# Designing a minibinder for a DinB superfamily protein

The target is a DinB superfamily protein from Bacteroidota.

Target sequence: MENYLAELYERDLLRLKDEIKSFKDDYNIWRKNDGISNSAGTLVLHLTGNLNFCIGTKIGGTGYVRNREQEFSATDVPRLELIAGIENLIEVVKTSLKDLSQQRLEEIYPLEMYGQKSTAYYLTLFLAHLNYHLGQINYLRRILEG

Starting binder: GEEEEEEEALAFFEEFFPPEELSKLRKMTAEEFEEFAREMIRSSPDPELAVELLELLIIVLAGRFTDEEMEQFLEIVERARQQ

A model of the two together, with the target as the first chain:
């Protein structure tokens, strides 16, 4: 389980980086389209804030302090900064999950969110959340750039 | 009551859904939620993960929909798992 989750996180975070790199026009990273309420740039900031906190701080002990309001209010962050944030997050997740034992995965996750659930449960949920927004970002890129 | 329980459950999702998306979820009819579920699975790079998030959302919204509507949502989930 622990190696499997880390591999899936790395896979999807690399996909997220590739989606941002694949935009032809930096302007489109910050555009919206009908059906998706936020730009690709905003979704990247949201995902990096969420995972840096929920995995980095709560599992890895990194001390990352989340500013959720800024995730949804910031605009026009340069593409290279978005990519650097994703690259840093890949290392944070890799380090935080590297040596998680099966016992730790079965223990109650150290933040009460939706009830008292195992760390494995919440890691699956955060991965599903990453996957959800990754789909939205891919759709935005294809619609905006054809 | 039940409306207050639904609102509290949806507030949990504030960590996952952008505010505008959460607002739409609070107002969806069963038909709109069914379409939302299909789009979540179809657009997903990994449908098995989409199913995990969708199942949690169905559970959170259980008080909002009839048993028959809930069975329809769960059928969408089951079909996606057979892929």
């Amino acid at each position: 389980m622990e190696n499997y989750l880390a591999e899936l996180y790395e896979r999807d975070l690399l996909r997220l980086k590739d989606e941002i790199k694949s935009f032809k026009d930096d302007y489109n990273i910050w555009r919206k389209n009908d059906g998706i309420s936020n730009s690709a740039g905003t979704l990247v900031l949201h995902l990096t804030g969420n995972l840096n906190f929920c995995i980095g701080t709560k599992i890895g002990g990194t001390g990352y302090v989340r500013n959720r309001e800024q995730e949804f209010s910031a605009t026009d962050v340069p593409r290279l900064e978005l990519i650097a944030g994703i690259e840093n997050l890949i290392e944070v997740v890799k380090t935080s999950l590297k040596d998680l034992s099966q016992q730790r995965l079965e223990e109650i996750y150290p933040l009460e969110m939706y009830g008292q659930k195992s760390t494995a449960y919440y890691l699956t949920l955060f991965l599903a959340h990453l996957n959800y927004h990754l789909g939205q970002i891919n759709y935005l890129r294809r619609i905006l750039e054809g | 009551g039940e409306e207050e329980e639904e609102e509290e459950a949806l507030a949990f999702f504030e960590e996952f859904f952008p505010p505008e998306e959460l607002s739409k979820l609070r107002k969806m009819t069963a038909e709109e939620f069914e379409e939302f579920a299909r789009e979540m699975i179809r657009s997903s790079p990994d449908p098995e993960l989409a199913v995990e998030l969708l199942e949690l959302l169905i559970i959170v919204l259980a008080g909002r929909f009839t048993d028959e509507e809930m069975e329809q949502f769960l059928e969408i989930v089951e079909r996606a798992r057979q892929q």

Every structure and binding effect described here is predicted by computation rather than measured.

## Helix 1 and its neighbors

Candidate 1 carries Phe16Met in binder helix 1. Phe16 packs against target Met113, Leu125, Phe126 and His129, and its backbone hydrogen-bonds to target His46, His129 and His133. The change renders the binder far more potent in the prediction, and this becomes the reference. Met16 keeps the His46 and His129 bonds and rests against target Asn50, Phe126 and His129. A flexible, unbranched side chain probably fits here better than a rigid ring.

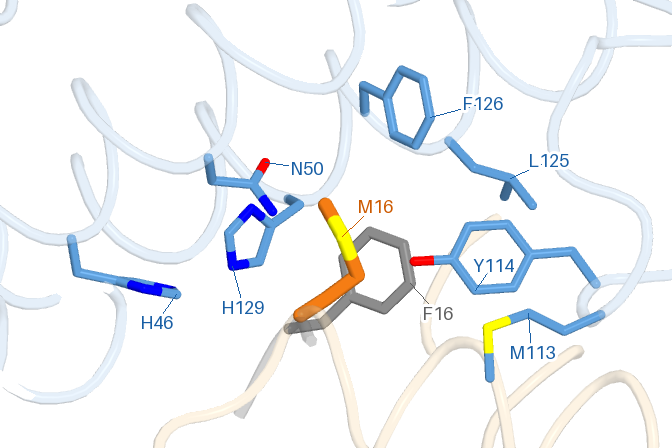
Phe16Met near target His46, Asn50, Phe126 and His129, with the old side chain gray, the new one orange and target residues blue. In every panel, a dashed line is a polar contact in that particular model; some don't hold up in repeat predictions, and the text doesn't count them.

Candidate 2 combines Glu8Asn, Phe12Met, Met16Tyr and Pro19Tyr. Glu8 touches target Tyr114 and Gly115, Phe12 lies against target Tyr114, Tyr122, Leu125 and Phe126, Met16 sits by target His129, and loop residue Pro19 meets target Phe72. With these changes, the binder is expected to bind far worse. No reliable complex emerges. A ring at 16 may crowd the site, though any of the four could be responsible.

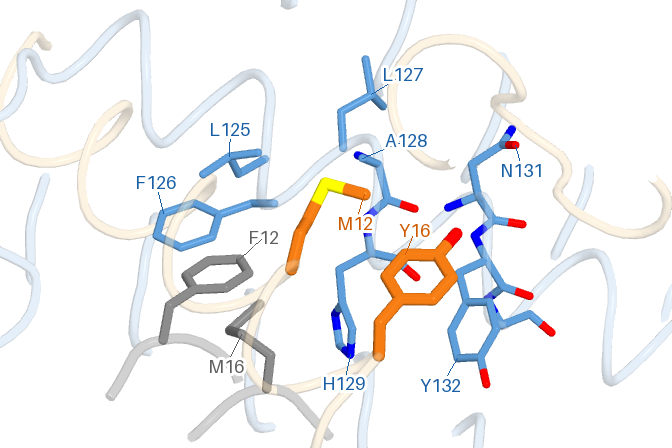
Met16Tyr and Phe12Met laid onto the reference pose, near target Leu125, Phe126 and His129.

Candidate 3 pairs Glu8Lys, beside target Tyr114 and Gly115, with Lys24Gln in helix 2, where the lysine hydrogen-bonds to target Ser37. The computed call on binding is unfavorable. Lys8 adds a salt bridge to target Glu112 and Gln24 keeps the hydrogen bond, so these contacts do not explain the decline.

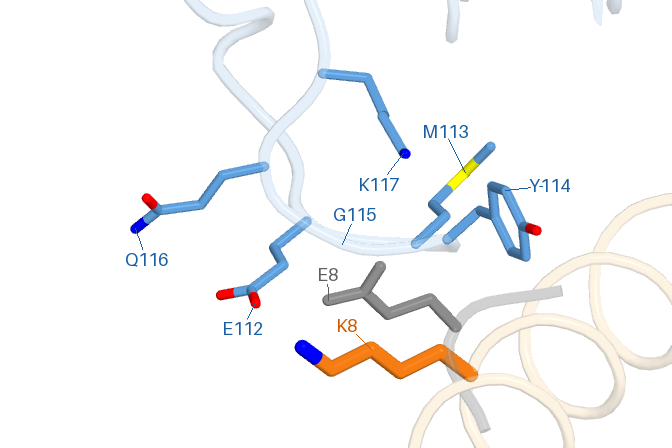
Glu8Lys beside target Glu112, Tyr114 and Gly115.

## The loop between helices 3 and 4, and the surrounding helices

Candidate 4 makes Phe12Trp, Glu21Met, Ser43Leu and Asp46Ser. Phe12 contacts target Leu125 and Phe126, Glu21 in helix 2 hydrogen-bonds to target Tyr132 and Gln136, Ser43 grazes target Gly135, and loop residue Asp46 forms a salt bridge with target Arg11. If these go ahead, the reference is predicted to remain by far the better binder. The candidate finds no dependable position, perhaps through added bulk and lost polar bonds together.

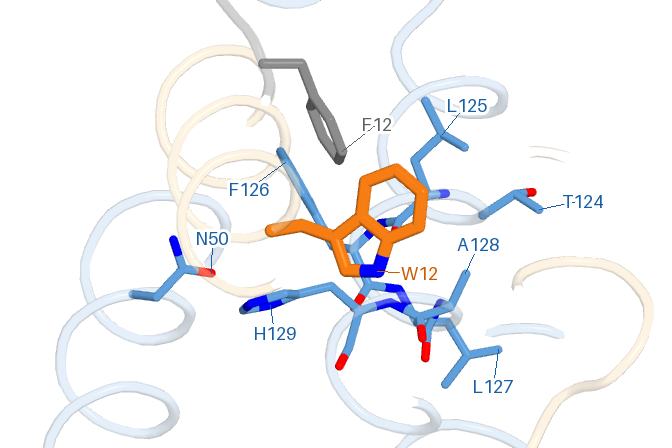
Phe12Trp laid onto the reference pose, near target Leu125, Phe126 and His129.

Candidate 5 is Pro45Glu, replacing a loop proline that rests on target Asn131. Taken alone, this variant is expected to bind less tightly than the reference. Glu45 pairs with target Arg15, but binder Asp46 loses its backbone bond to target Asn131. Proline's rigidity may matter more than an extra salt bridge.

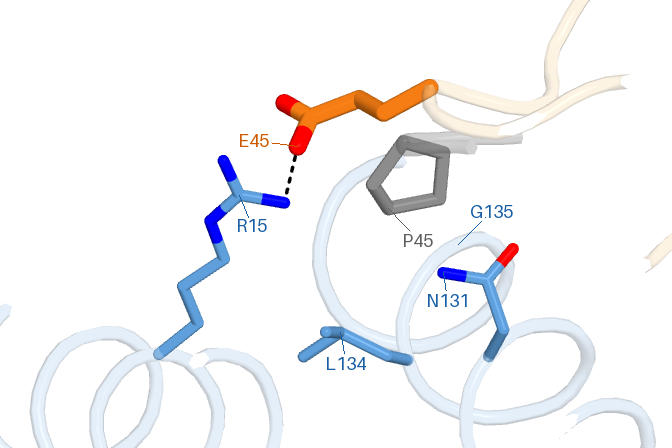
Pro45Glu near target Arg15, Asn131 and Leu134.

Candidate 6 brings together Glu8Trp, Ala11Val, Glu21His and Leu56Phe. Glu8 and, faintly, Ala11 touch target Tyr114, Glu21 bonds to target Tyr132 and Gln136, and Leu56 in helix 4 contacts target Leu125. The set is predicted to strongly disfavor complex formation. Its placement is unresolved, and crowding by the larger residues is one possible cause.

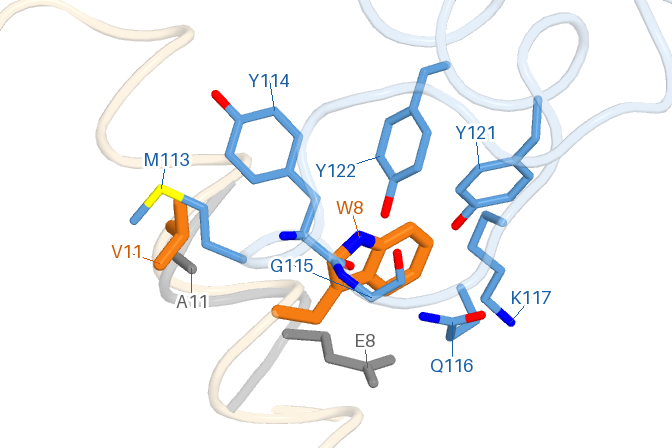
Glu8Trp and Ala11Val laid onto the reference pose, near target Met113, Tyr114 and Gly115.

Candidate 7 contains Glu15Asp, Asp46Thr, Leu49Gly and Leu53Phe. Glu15 and Asp46 form salt bridges with target Arg66 and Arg11, respectively. In helix 4, Leu49 covers target Leu127, Ala128 and Asn131, and Leu53 meets target Ala128 and Tyr132. These changes render the binder far less potent in the model, with no credible docking. Glycine removes a hydrophobic side chain and tends to loosen helices, which may contribute.

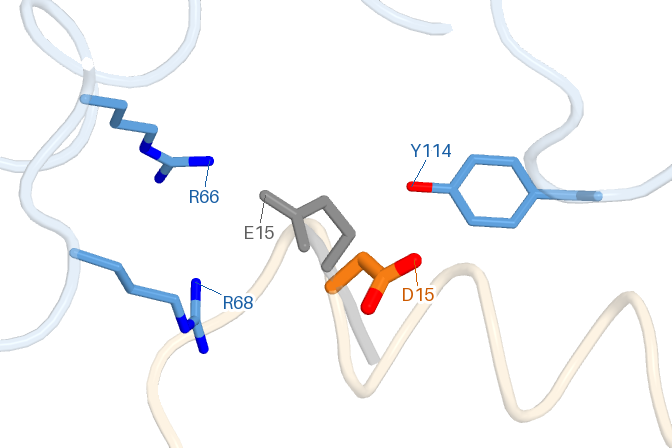
Glu15Asp near target Arg66, Arg68 and Tyr114.

Candidate 8 is Glu39Leu, at a helix 3 position without lasting target contact. If it is made, the binder is predicted to bind worse. Leu39 makes no consistent contact either, leaving the result unexplained.

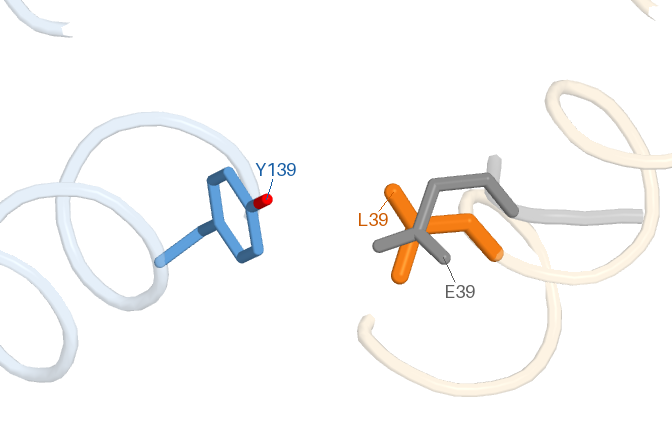
Glu39Leu near target Tyr139.

## Contacts with target Tyr132 and Arg68

Candidate 9 joins Glu21Val, at the hydrogen-bond partner of target Tyr132 and Gln136, with Leu49Phe, facing target Leu127, Ala128 and Asn131. The computed verdict is strongly unfavorable, and no trustworthy pose results. Valine's side chain cannot hydrogen-bond and phenylalanine may be too bulky, but the two effects are not separated.

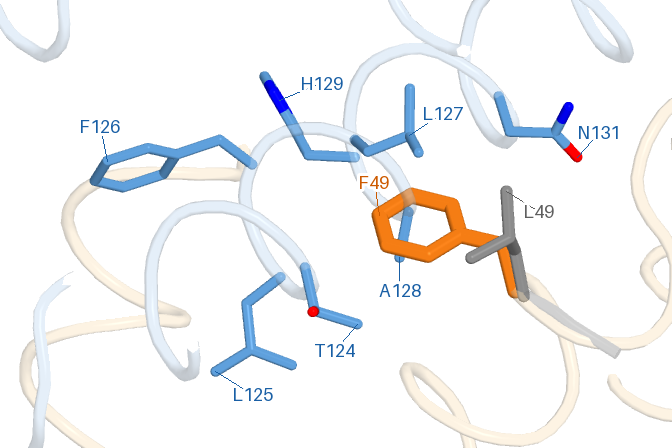
Leu49Phe laid onto the reference pose, near target Leu127, Ala128 and Asn131.

Candidate 10 reverses two charges with Glu14Lys and Lys24Glu. Glu14 in helix 1 bonds to target Arg68 through its backbone, and Lys24 bonds to target Ser37. With both in place, the reference is expected to stay the better binder. Lys14 keeps the backbone bond, but Glu24 only brushes Ser37, and binder Phe12 loses target Tyr122 and Phe126. The altered charges may shift the fit.

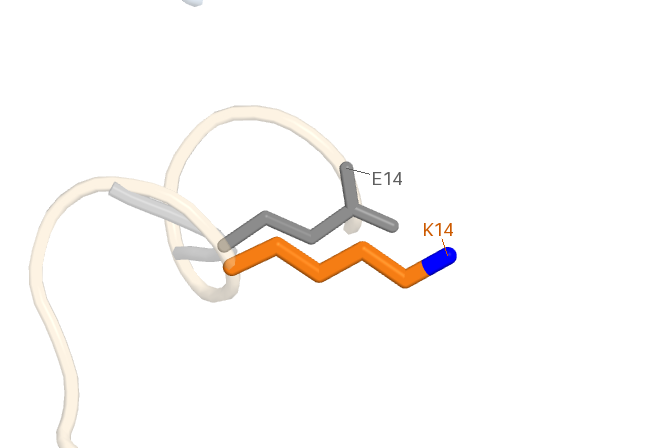
Glu14Lys, with no target residue close enough to be drawn.

Candidate 11 makes Glu14Gln, Phe17Thr, Leu49Ile and Leu53Thr. The backbones of Glu14 and loop residue Phe17 bond to target Arg68, the Phe17 ring meets target His129 and Tyr132, and both leucines touch target Ala128. As modelled, this variant may well bind far less tightly than the reference. It has no settled orientation, plausibly because two threonines strip hydrophobic cover from Tyr132.

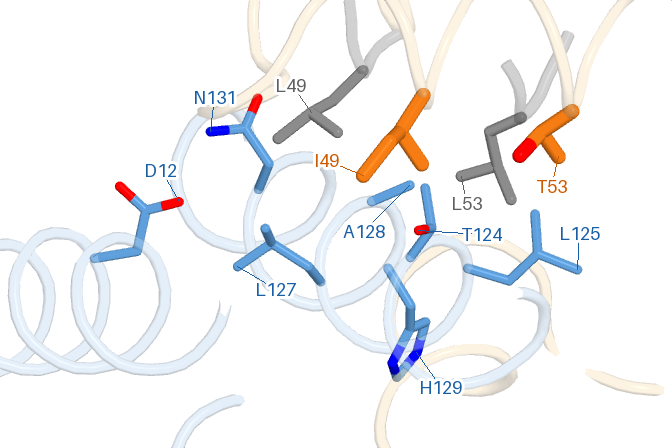
Leu49Ile and Leu53Thr laid onto the reference pose, near target Leu127, Ala128 and Asn131.

Candidate 12 is Asp46Gln. The aspartate pairs with target Arg11, and its backbone bonds to target Asn131. The change is predicted to disfavor complex formation. Gln46 keeps the backbone bond and lies against both residues, but the lost salt bridge probably costs more in this background.

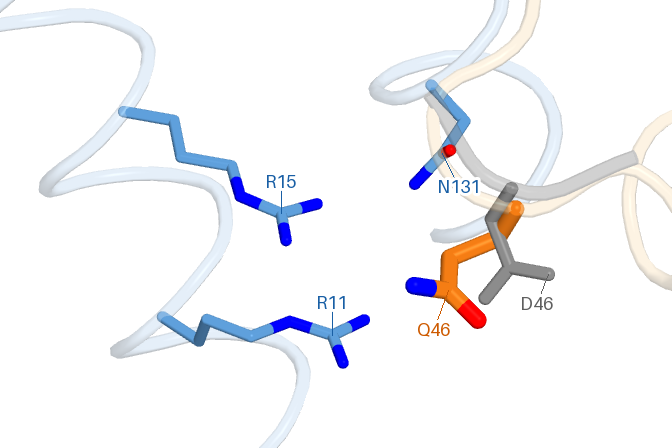
Asp46Gln near target Arg11, Arg15 and Asn131.

Candidate 13 shortens two side chains with Glu15Ala and Glu21Asp. Glu15 pairs with target Arg66, while Glu21 bonds to target Tyr132 and Gln136 and packs on the tyrosine. Together they render the binder far less potent by prediction. Ala15 loses the salt bridge, and Asp21 keeps both hydrogen bonds but loses the packing. Reduced reach at either position could be responsible.

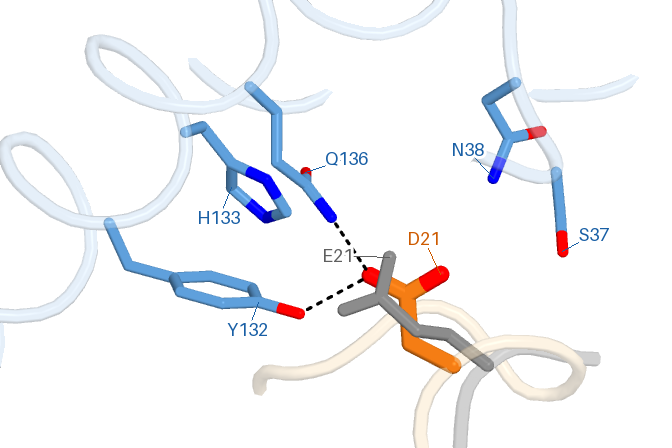
Glu21Asp near target Tyr132, His133 and Gln136.

## Position 16 and the faces of helices 3 and 4

Candidate 14 carries Met16Phe, Phe17Gln, Phe36Ile and Pro45Leu. Met16 and Phe17 touch target His129, Phe17 and helix 3 residue Phe36 touch target Tyr132, and Pro45 meets target Asn131. If these are made, predicted binding is far worse, with no convincing arrangement. Reversing the change from candidate 1 probably hurts, and removing two rings beside Tyr132 may add to it.

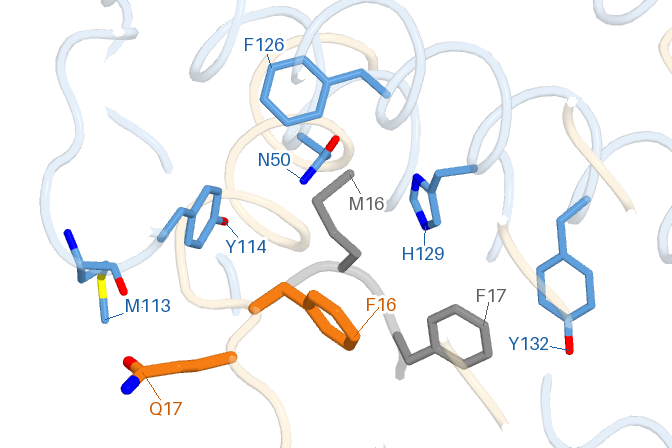
Met16Phe and Phe17Gln laid onto the reference pose, near target Phe126, His129 and Tyr132.

Candidate 15 combines Met16Leu, Lys24Glu, Ser43Asn and Val60Phe. Met16 contacts target Asn50, Phe126 and His129, Lys24 bonds to target Ser37, Ser43 skims target Gly135, and Val60 has no regular partner. The computed effect on binding is unfavorable. Leu16 keeps its backbone bonds but packs only on His129, while the other three gain no firm contact. Branched leucine may lack methionine's reach, though it is not tested alone.

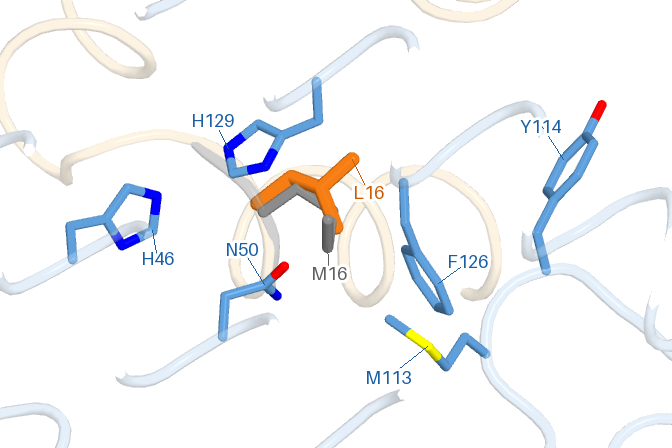
Met16Leu near target His46, Asn50, Phe126 and His129.

Candidate 16 makes Glu8Ala, Phe36Tyr, Met40Leu and Leu53Ile. Glu8 sits by target Tyr114 and Gly115, and the other three all touch target Tyr132. If these go ahead, the reference is predicted to be outperformed, so this candidate replaces it. Tyr36 adds hydrogen bonds to target Tyr132 and Gln136, Leu40 extends to target Gly135 and Gln136, and Ile53 gains target His129. Ala8 retains Tyr114, and binder Phe12 gains a backbone bond with target Met113. A closer fit around Tyr132 may outweigh the loss of binder Glu15's salt bridge, but no single change can take the credit.

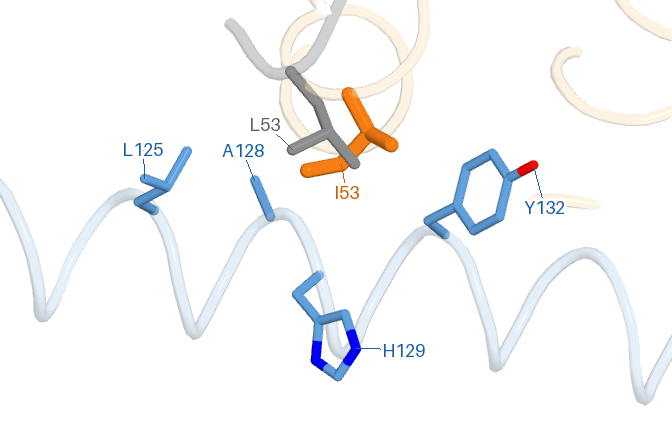
Leu53Ile near target Ala128, His129 and Tyr132.

## The edges of the interface

Candidate 17 pairs Glu20Ser in helix 2 with Asp46Gln. Glu20 lightly touches target Lys32 and Ser37, and Asp46 forms a salt bridge with target Arg11. This variant is expected to bind more tightly and becomes the reference. Ser20 hydrogen-bonds to target Ser37 and Asn38, Gln46 packs on target Arg11 and Asn131, and binder Ser44 and Ala50 also engage Asn131. Since Asp46Gln alone was unfavorable earlier, either the small polar serine or the changed background probably makes the difference.

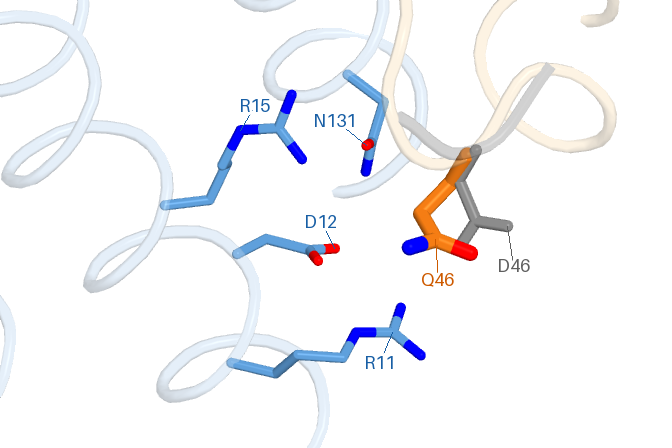
Asp46Gln near target Arg11, Asp12, Arg15 and Asn131.

Candidate 18 contains Ala8Lys, Glu39Asp, Leu40Val and Pro45Val. Ala8 touches target Tyr114, Glu39 now pairs with target Arg142, Leu40 spans target Tyr132, Gly135 and Gln136, and Pro45 meets target Arg15 and Leu134. The set is predicted to strongly disfavor complex formation. Although Lys8 adds target Gly115, Asp39 loses the salt bridge, Val40 retains only Tyr132, and Val45 only Arg15. Binder Tyr36 also loses its bond to Gln136. The shorter side chains at 39 and 40 probably fall short of the target helix.

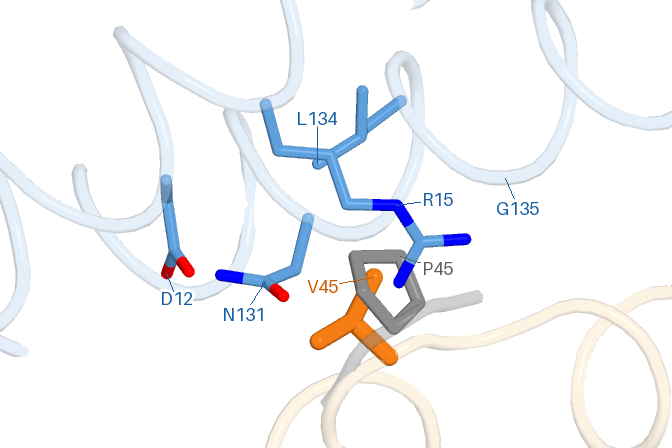
Pro45Val near target Arg15, Asn131 and Leu134.

## What this target wants from a binder

Candidate 17 is the best design overall, predicted to bind far better than the start through a confidently modelled interface. It carries Glu8Ala, Phe16Met, Glu20Ser, Phe36Tyr, Met40Leu, Asp46Gln and Leu53Ile.

Final binder: GEEEEEEAALAFFEEMFPPSELSKLRKMTAEEFEEYARELIRSSPQPELAVEILELLIIVLAGRFTDEEMEQFLEIVERARQQ

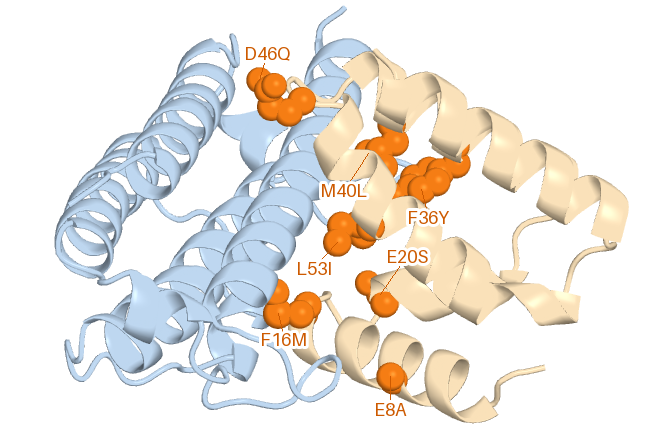
The final complex, with the target pale blue, the binder pale orange and side chains that differ from the start as orange spheres.

The predictions most clearly favor flexible methionine at binder position 16, against target Asn50, Phe126 and His129. Nearby, the binder backbone bonds to target His46, Arg68, Met113 and His129, with binder Phe12 covering target Met113, Tyr114 and Leu125.

Around target Tyr132, they favor hydrophobic cover from binder Phe17, Leu40 and Ile53, plus hydrogen bonds from Tyr36 and Glu21 that also reach target Gln136. At the edges, the favored binder has small polar Ser20 by target Ser37 and Asn38, long acidic Glu39 by target Arg142, and rigid Pro45 and aliphatic Leu49 near target Asn131. Much of this support comes from combined changes, and binder Gln46 is favored only in such company.

The predictions argue against rings at binder position 16, replacing Pro45 or Glu39, and, less certainly, changing Glu21 or shrinking the side chains around target Tyr132. A new salt bridge is no guarantee of better predicted binding, as neither candidate 3 nor candidate 5 gains from one overall.